# Designing an antibody Fv against a Porphyromonas putative Se/S carrier protein-like domain-containing protein

Target sequence: MSYEADSRFFLFSTTRDFIRAMKAAEQAELTYRVIAVPTHLSAECGMCLHISSAQEELLETILKRISIPYTIGI

Starting antibody: VH: QVQLVQSGAEVKKPGASVKVSCKAFGYNFLSLMLHWVRQAPGQGLEWVGWIIIKLGTTNYAQKFQGRVTMTRDTSISTAYMELSRLRSDDTAVYYCARLRLDDEDPDIWGQGTMVTVSS VL: DIQMTQSPSSVSASVGDRVTIACRASESIEDFLNWYQQRPGKAPQLLIYAADNLESGVPSRFSGSGSGTDFTLTINSLQPEDFATYYCQQYFTASITFGGGTKLEIK

In silico complex, binder last:
Amino acid sequence: MSYEADSRFFLFSTTRDFIRAMKAAEQAELTYRVIAVPTHLSAECGMCLHISSAQEELLETILKRISIPYTIGI
Amino acid sequence: QVQLVQSGAEVKKPGASVKVSCKAFGYNFLSLMLHWVRQAPGQGLEWVGWIIIKLGTTNYAQKFQGRVTMTRDTSISTAYMELSRLRSDDTAVYYCARLRLDDEDPDIWGQGTMVTVSS
Amino acid sequence: DIQMTQSPSSVSASVGDRVTIACRASESIEDFLNWYQQRPGKAPQLLIYAADNLESGVPSRFSGSGSGTDFTLTINSLQPEDFATYYCQQYFTASITFGGGTKLEIK
Repeated sequence: MSYEADSRFFLFSTTRDFIRAMKAAEQAELTYRVIAVPTHLSAECGMCLHISSAQEELLETILKRISIPYTIGI
Repeated sequence: QVQLVQSGAEVKKPGASVKVSCKAFGYNFLSLMLHWVRQAPGQGLEWVGWIIIKLGTTNYAQKFQGRVTMTRDTSISTAYMELSRLRSDDTAVYYCARLRLDDEDPDIWGQGTMVTVSS
Repeated sequence: DIQMTQSPSSVSASVGDRVTIACRASESIEDFLNWYQQRPGKAPQLLIYAADNLESGVPSRFSGSGSGTDFTLTINSLQPEDFATYYCQQYFTASITFGGGTKLEIK
């Protein structure tokens, strides 16, 4: 399975950070999915946020403001 | 008052399926991440999996992959756990719960549903 | 999966005693550990979250400590209502695991 070229995967090392990030995305009314981390990527939590590239900068701003560490995969 | 209320006890034969319900009260159901945890008589707690209610996304313990399905009906604020191909060692109390995993969510458990699997 | 080992499996103690219960993770879980109390015939109740944070409404005689792989639940001045089974639970990963439980019996 391949993902769309505009996909962005936000990755977390812990479940606490993943849940906090998911809630922040919801509160900001982003369009997102929760999926298992794709096999070409890795993260200790095992789950990630899947969003469009158009929303990448907004989500980054939110997560940095609330000090949630993350990495981004494509 | 926030509550999780589960369906009643079930008696099943080996090979059958069971579907346990968990209805949420006093709560924004769409905001829930619900866990299912079971406990065989005289034994410890065993995590079965979770469901993110708004998204329908699930994560199951490896032991239950292929036999468990977690779903929800948002119109009646109810989550379900279905376990198929039952065997006697599936006899347990099954709990639905909201667990505190982010330092903010309250920890809330249903009353439990006894599922007995016997010939 | 991260395995959680509790010890002892059971303990008998008297009212007023200090009791400690241990939980060990198979790999580091930092401080992502909850402790639960389960009284006979009841659903579990959260006592401590994030290793050492007391849940609202839980008596101060309960405390938690530890990080990494080794964790302890302590009950000071044991009361009759503390007769129960205690479980640790990790949430470092999205796949949750519980310890095997420690049954506390009051002499």

The site on this Porphyromonas protein has a helical face, where hydrophobic I19 and M22 lie among charged R16, K23 and E26. Strand residues V34 and M47 and loop residue Y32 offer more nonpolar surface. The heavy chain covers most of this, while the light chain meets target T14, T15, R16 and C45.

Antibody residues are marked heavy or light and numbered sequentially along each chain. Each mutant is compared with the parent sequence, the best design so far. All structures and binding changes are computational predictions, unconfirmed by measurement.

1. Problem: In the model, does heavy L101F+D102Q+D103E tighten or loosen the complex? Solution: It loosens the modelled complex greatly. In the parent's CDR-H3, heavy L101 and D102 rest against target I19, while heavy D102 and D103 form salt bridges with target K23 and R16, respectively. The mutant has no reliable pose, so added bulk, lost charge and a longer acid all remain suspects.

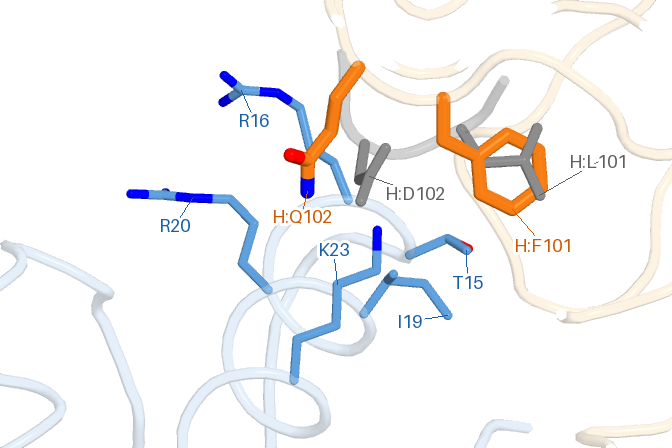
Heavy D102Q+L101F near target R16, I19 and K23, with old side chains gray, new ones orange and target residues blue. These views use one predicted model apiece and draw its polar contacts as dashes; the description keeps to bonds found in a majority of the models.

2. Problem: Is heavy D102Y+D103Y with light T93R likely to hurt the interaction? Solution: Yes, it is predicted to hurt badly. Tyrosines replace the acids paired with target K23 and R16, and arginine enters CDR-L3 where the backbone bonds to target T15. The model cannot place this mutant with confidence, but a more positive antibody plausibly suits this basic patch poorly.

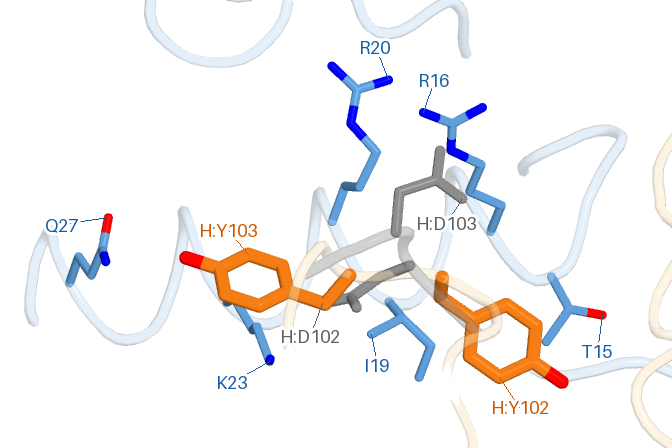
Heavy D102Y+D103Y near target R16, I19, R20 and K23.

3. Problem: Does heavy I52L strengthen, weaken or preserve binding? Solution: It strengthens predicted binding and enters the parent sequence. Either side chain at this CDR-H2 position lies against target M22 and V34, and heavy L101 now also touches target T15. Moving the branch one carbon away from the backbone may fit the hydrophobic patch better.

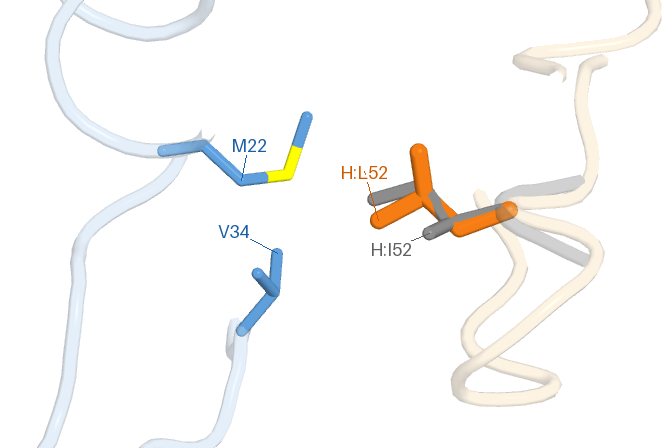
Heavy I52L beside target M22 and V34.

4. Problem: Which way does heavy D103T shift affinity? Solution: Predicted affinity drops sharply. Heavy D103 lies against target R16 and pairs with its charge, which neutral threonine cannot do. No dependable pose emerges, but this lone mutation suggests that the aspartate matters in this parent.

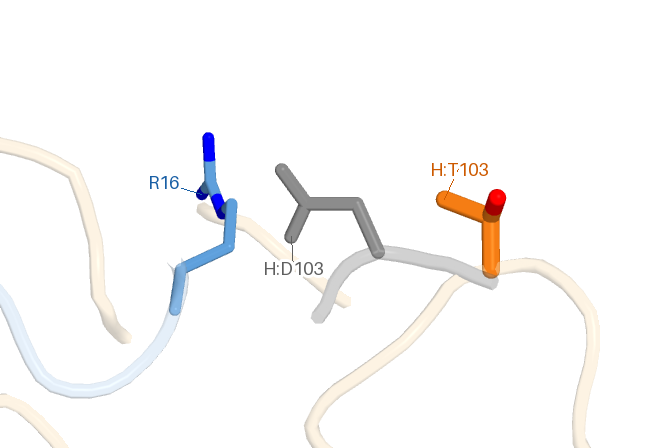
Heavy D103T beside target R16.

5. Problem: Does heavy E104D with light I29V+E30R tighten or loosen the modelled complex? Solution: It tightens in the model, and all three mutations are kept. Heavy 104 and light 29 make no lasting target contact before or after. Light 30, in CDR-L1, goes from grazing target T14 to grazing S13 too, while heavy L101 loses its contact with target T15. These contacts do not explain the gain.

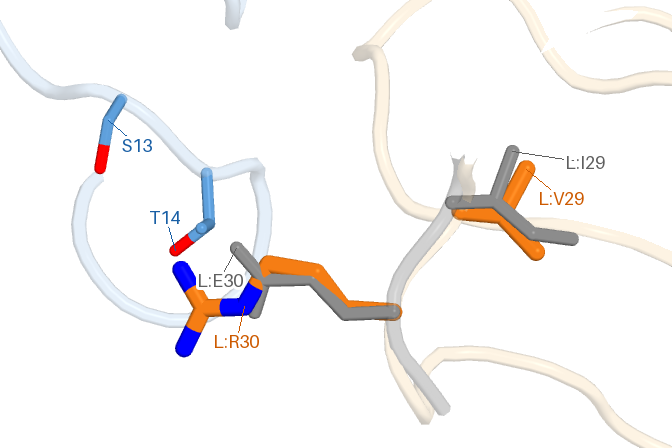
Light E30R+I29V near target S13 and T14.

6. Problem: Should we expect heavy N28T with light L33V+F92K to hurt? Solution: No, it is predicted to help, and this mutant becomes the parent sequence. Light F92 lies against target T14 and E44. Lysine trades that packing for a salt bridge with target E44 and keeps the backbone hydrogen bonds to target T15. The charge pair is a plausible cause, although the other two mutations, which make no steady target contact, may contribute.

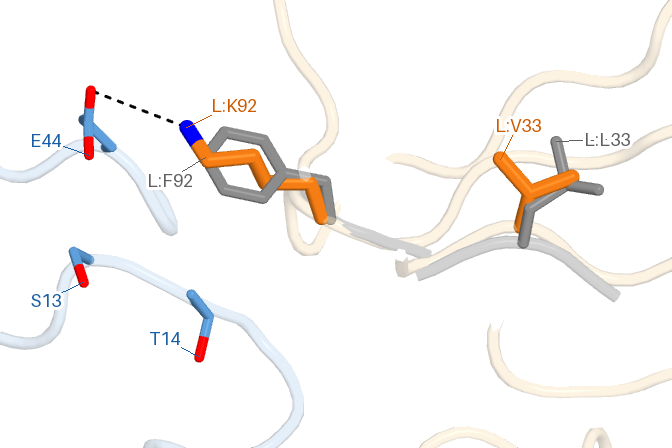
Light F92K+L33V near target S13, T14 and E44.

7. Problem: What is your estimate for heavy K54N+T57Y with light K92H: stronger, weaker or unchanged binding? Solution: Weaker, by this estimate. Heavy 54 exchanges its salt bridge with target E26 for a hydrogen bond. Heavy Y57 touches target R33 and V34 but loses threonine's bond to the V34 backbone. Light 92 gives up its bridge to target E44, which light R30 takes over. The lost polar contacts may outweigh their replacements.

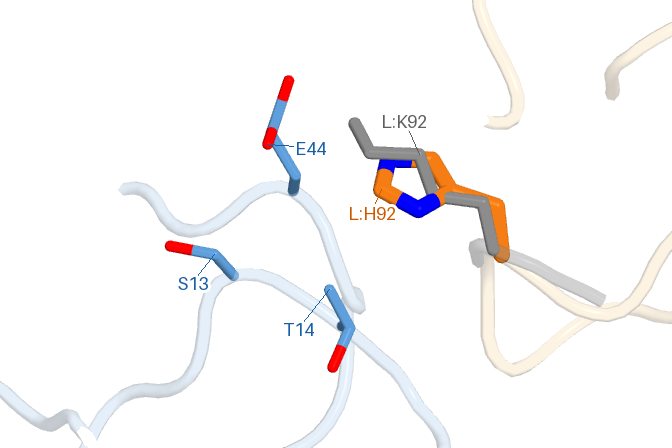
Light K92H near target S13, T14 and E44.

8. Problem: In which direction does heavy L101I+D105E with light R30H move affinity? Solution: Downward, in the prediction. Heavy 101 touches target T15 and I19 in both parent and mutant, heavy 105 keeps its salt bridge with target K23, and light 30 no longer puts an arginine near target R16. The contacts offer no clear reason for the loss.

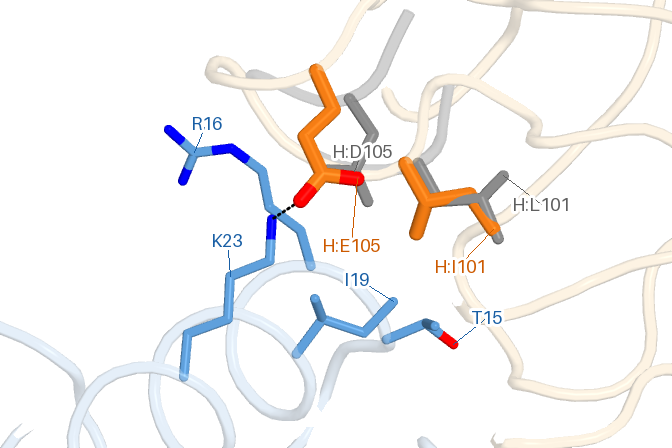
Heavy L101I+D105E near target T15, I19 and K23.

9. Problem: Is the complex tighter or looser with heavy M33I? Solution: The computed complex is looser. In CDR-H1, methionine meets target I19, while isoleucine reaches both I19 and M22. Touching more residues need not mean fitting better, and flexible, unbranched methionine may settle against the helix more easily.

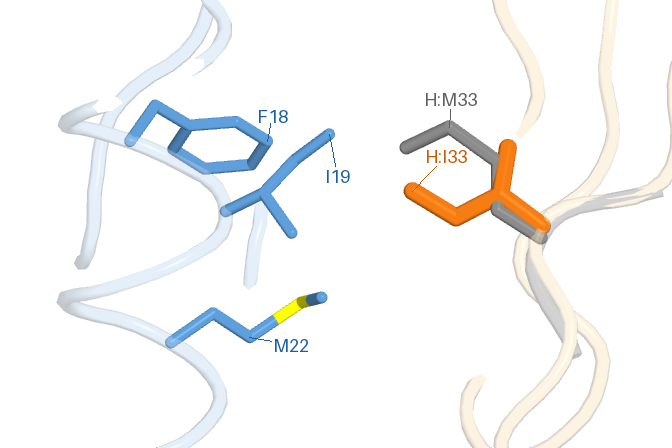
Heavy M33I beside target F18, I19 and M22.

10. Problem: Is heavy M33G+K54L+D105Y likely to harm the interaction? Solution: Yes, the predicted harm is large. The mutations remove a side chain covering target I19 and the charges paired with target E26 and K23. With no trustworthy pose, the loss cannot be divided among these three holds on the helix.

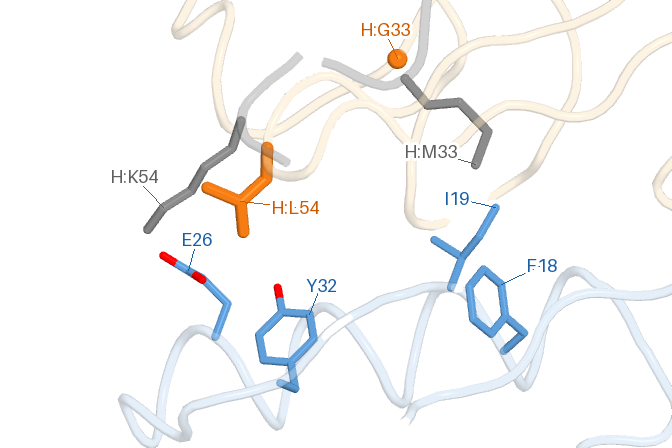
Heavy K54L+M33G near target F18, I19, E26 and Y32.

11. Problem: Does heavy W50Q+N59F with light K92L strengthen, weaken or preserve binding? Solution: It weakens predicted binding. Heavy W50 rests on target M47, which glutamine hardly reaches, although heavy F59 now covers target I35, A36 and M47. Light L92 touches target T14 but cannot pair with E44. The new packing apparently fails to repay the lost tryptophan and charge.

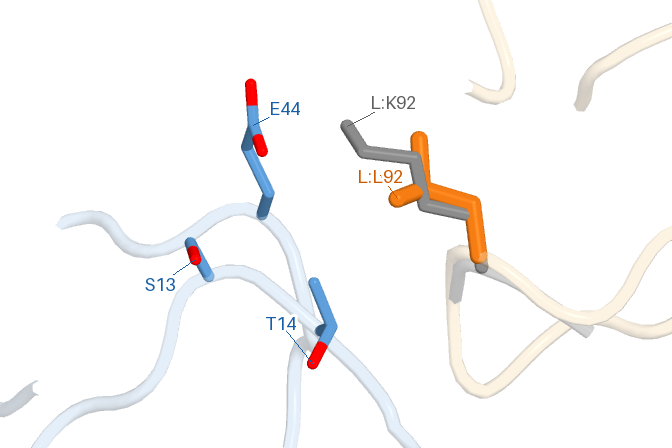
Light K92L near target S13, T14 and E44.

12. Problem: Does affinity rise or fall with heavy W50M+L55F+D105Q? Solution: It is expected to fall. Heavy M50 still meets target M47, and heavy F55 adds target R33 to its contacts with Y32 and V34. Heavy Q105, however, only brushes target K23, and light Y91 and K92 each lose a backbone bond to target T15. These polar losses may be responsible.

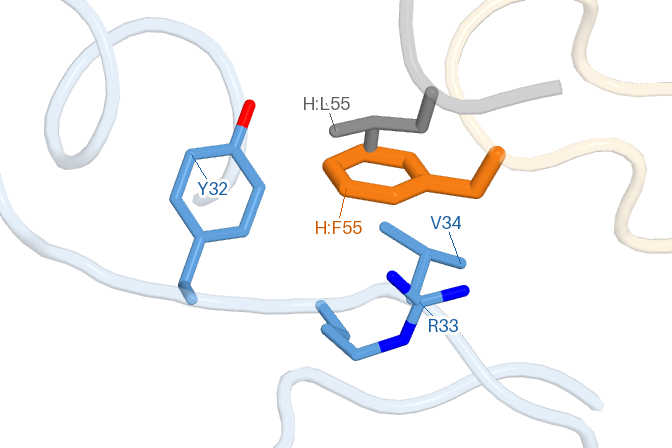
Heavy L55F beside target Y32, R33 and V34.

13. Problem: Does heavy L52W+D105Y with light F32M tighten or loosen the complex? Solution: The modelled complex is far looser. Heavy W52 keeps target M22 and hydrogen-bonds to Y32 but leaves V34. Heavy Y105 lies against target K23 without a salt bridge, while light M32 retains target T14 and R16. An oversized ring at heavy 52 and the missing charge could both contribute.

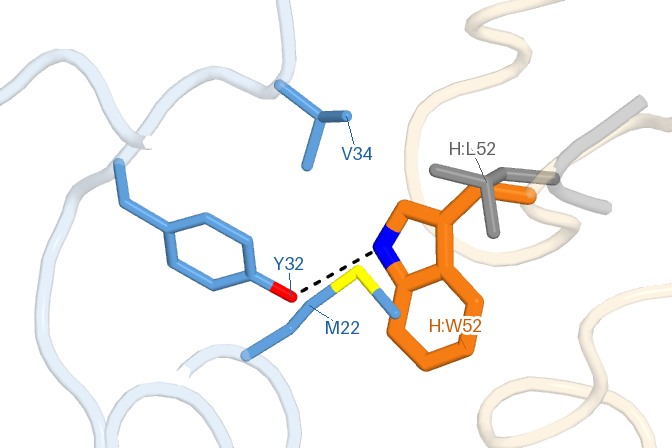
Heavy L52W beside target M22, Y32 and V34.

14. Problem: Is heavy D105Y alone likely to hurt? Solution: Yes, it is predicted to hurt. Tyrosine replaces the salt bridge to target K23 with simple packing, which suggests that this lysine prefers an acidic partner. The loss is smaller than in mutants 10 and 13, so their other mutations probably add damage.

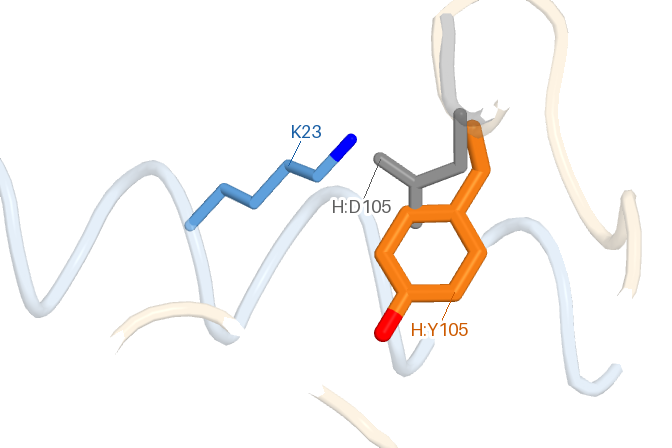
Heavy D105Y beside target K23.

15. Problem: Would you estimate stronger, weaker or similar binding for heavy L55I+D105A with light Y91F? Solution: Much weaker, by the computed estimate. In the parent, heavy L55 meets target Y32 and V34, heavy D105 pairs with target K23, and the light Y91 backbone bonds to target T15. Alanine cannot keep the charge pair, but the pose is too uncertain to judge the other mutations.

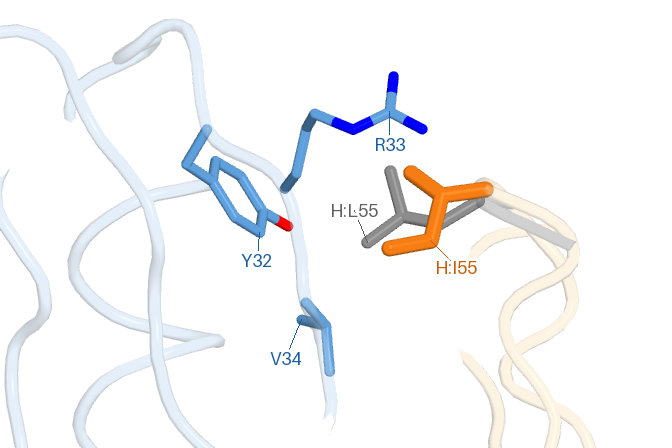
Heavy L55I, laid onto the parent's pose, near target Y32, R33 and V34.

16. Problem: Which way does heavy L55Y with light R30M+T93S shift affinity? Solution: Steeply downward, the model predicts. Heavy Y55 keeps target Y32 but loses V34. Light M30 skims target T14, light S93 preserves the backbone bond to target T15, and neighbouring light A94 loses contact with target M47. Poorer packing on the strands may contribute, though it hardly explains so large a drop.

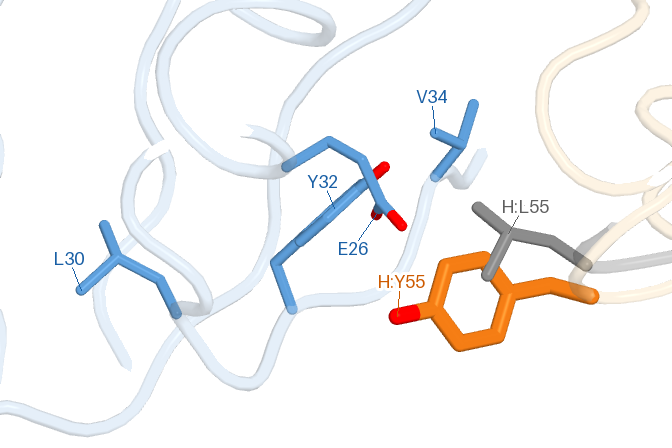
Heavy L55Y near target E26, L30, Y32 and V34.

17. Problem: In the model, is the complex tighter or looser with heavy K54H+T57I and light K92L? Solution: It is predicted to be looser. Heavy H54 leaves target E26 for M22 and Y32, heavy I57 touches target V34 without bonding to its backbone, and light L92 touches target T14 and E44 without a salt bridge. As in mutant 7, these positions change together, so their polar contacts seem valuable as a group.

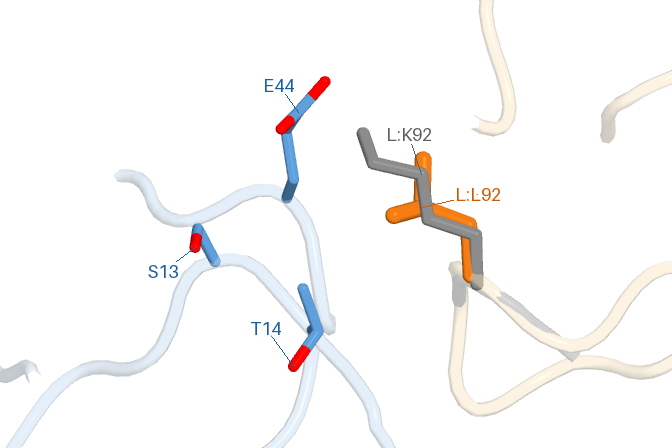
Light K92L beside target S13, T14 and E44.

18. Problem: Is heavy M33Y+K54R+D102Q likely to damage the interaction? Solution: Yes, severely, according to the prediction. Arginine keeps the charge that faces target E26, but tyrosine may crowd target I19, and glutamine removes an acid paired with target K23. The model finds no convincing pose against which to check these ideas.

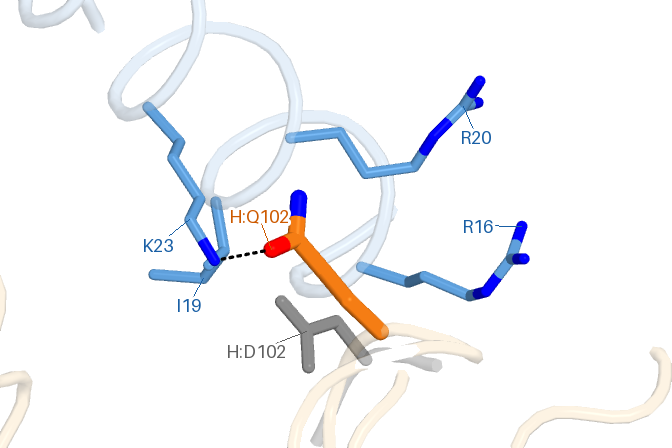
Heavy D102Q near target R16, I19, R20 and K23.

The best design is mutant 6, which carries heavy N28T+I52L+E104D and light I29V+E30R+L33V+F92K. It is predicted to bind far better than the starting antibody, with a confidently modelled interface.

Final antibody: VH: QVQLVQSGAEVKKPGASVKVSCKAFGYTFLSLMLHWVRQAPGQGLEWVGWILIKLGTTNYAQKFQGRVTMTRDTSISTAYMELSRLRSDDTAVYYCARLRLDDDDPDIWGQGTMVTVSS VL: DIQMTQSPSSVSASVGDRVTIACRASESVRDFVNWYQQRPGKAPQLLIYAADNLESGVPSRFSGSGSGTDFTLTINSLQPEDFATYYCQQYKTASITFGGGTKLEIK

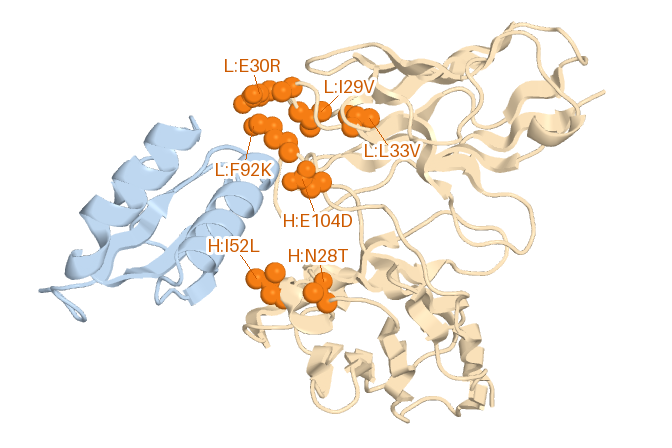
The final complex, with the target pale blue, the antibody pale orange and side chains that differ from the start as orange spheres.

On the target's hydrophobic surface, the predictions favor heavy M33 and L101 against I19, heavy L52 against M22 and V34, heavy L55 against Y32 and V34, and heavy W50 against M47. Shape appears to matter: single mutations favor leucine over isoleucine at heavy 52 and methionine over isoleucine at heavy 33.

Around this core they favor complementary charges: aspartates at heavy 102 and 105 for target K23, lysine at heavy 54 for target E26, and lysine at light 92 for target E44. Of these, only heavy 105 is tested alone. Heavy D103 also looks worth keeping, although its early salt bridge with target R16 is not among the final contacts. Heavy T57 bonds to the backbone of target V34, light F32 covers target T14 and R16, and the backbone of light 91 to 94 holds target T15 and C45.

The predictions argue against neutralizing these CDR-H3 aspartates and, less certainly because the mutations come in groups, against placing large aromatic rings at heavy 33, 52 or 55 or trading the other polar contacts for extra packing.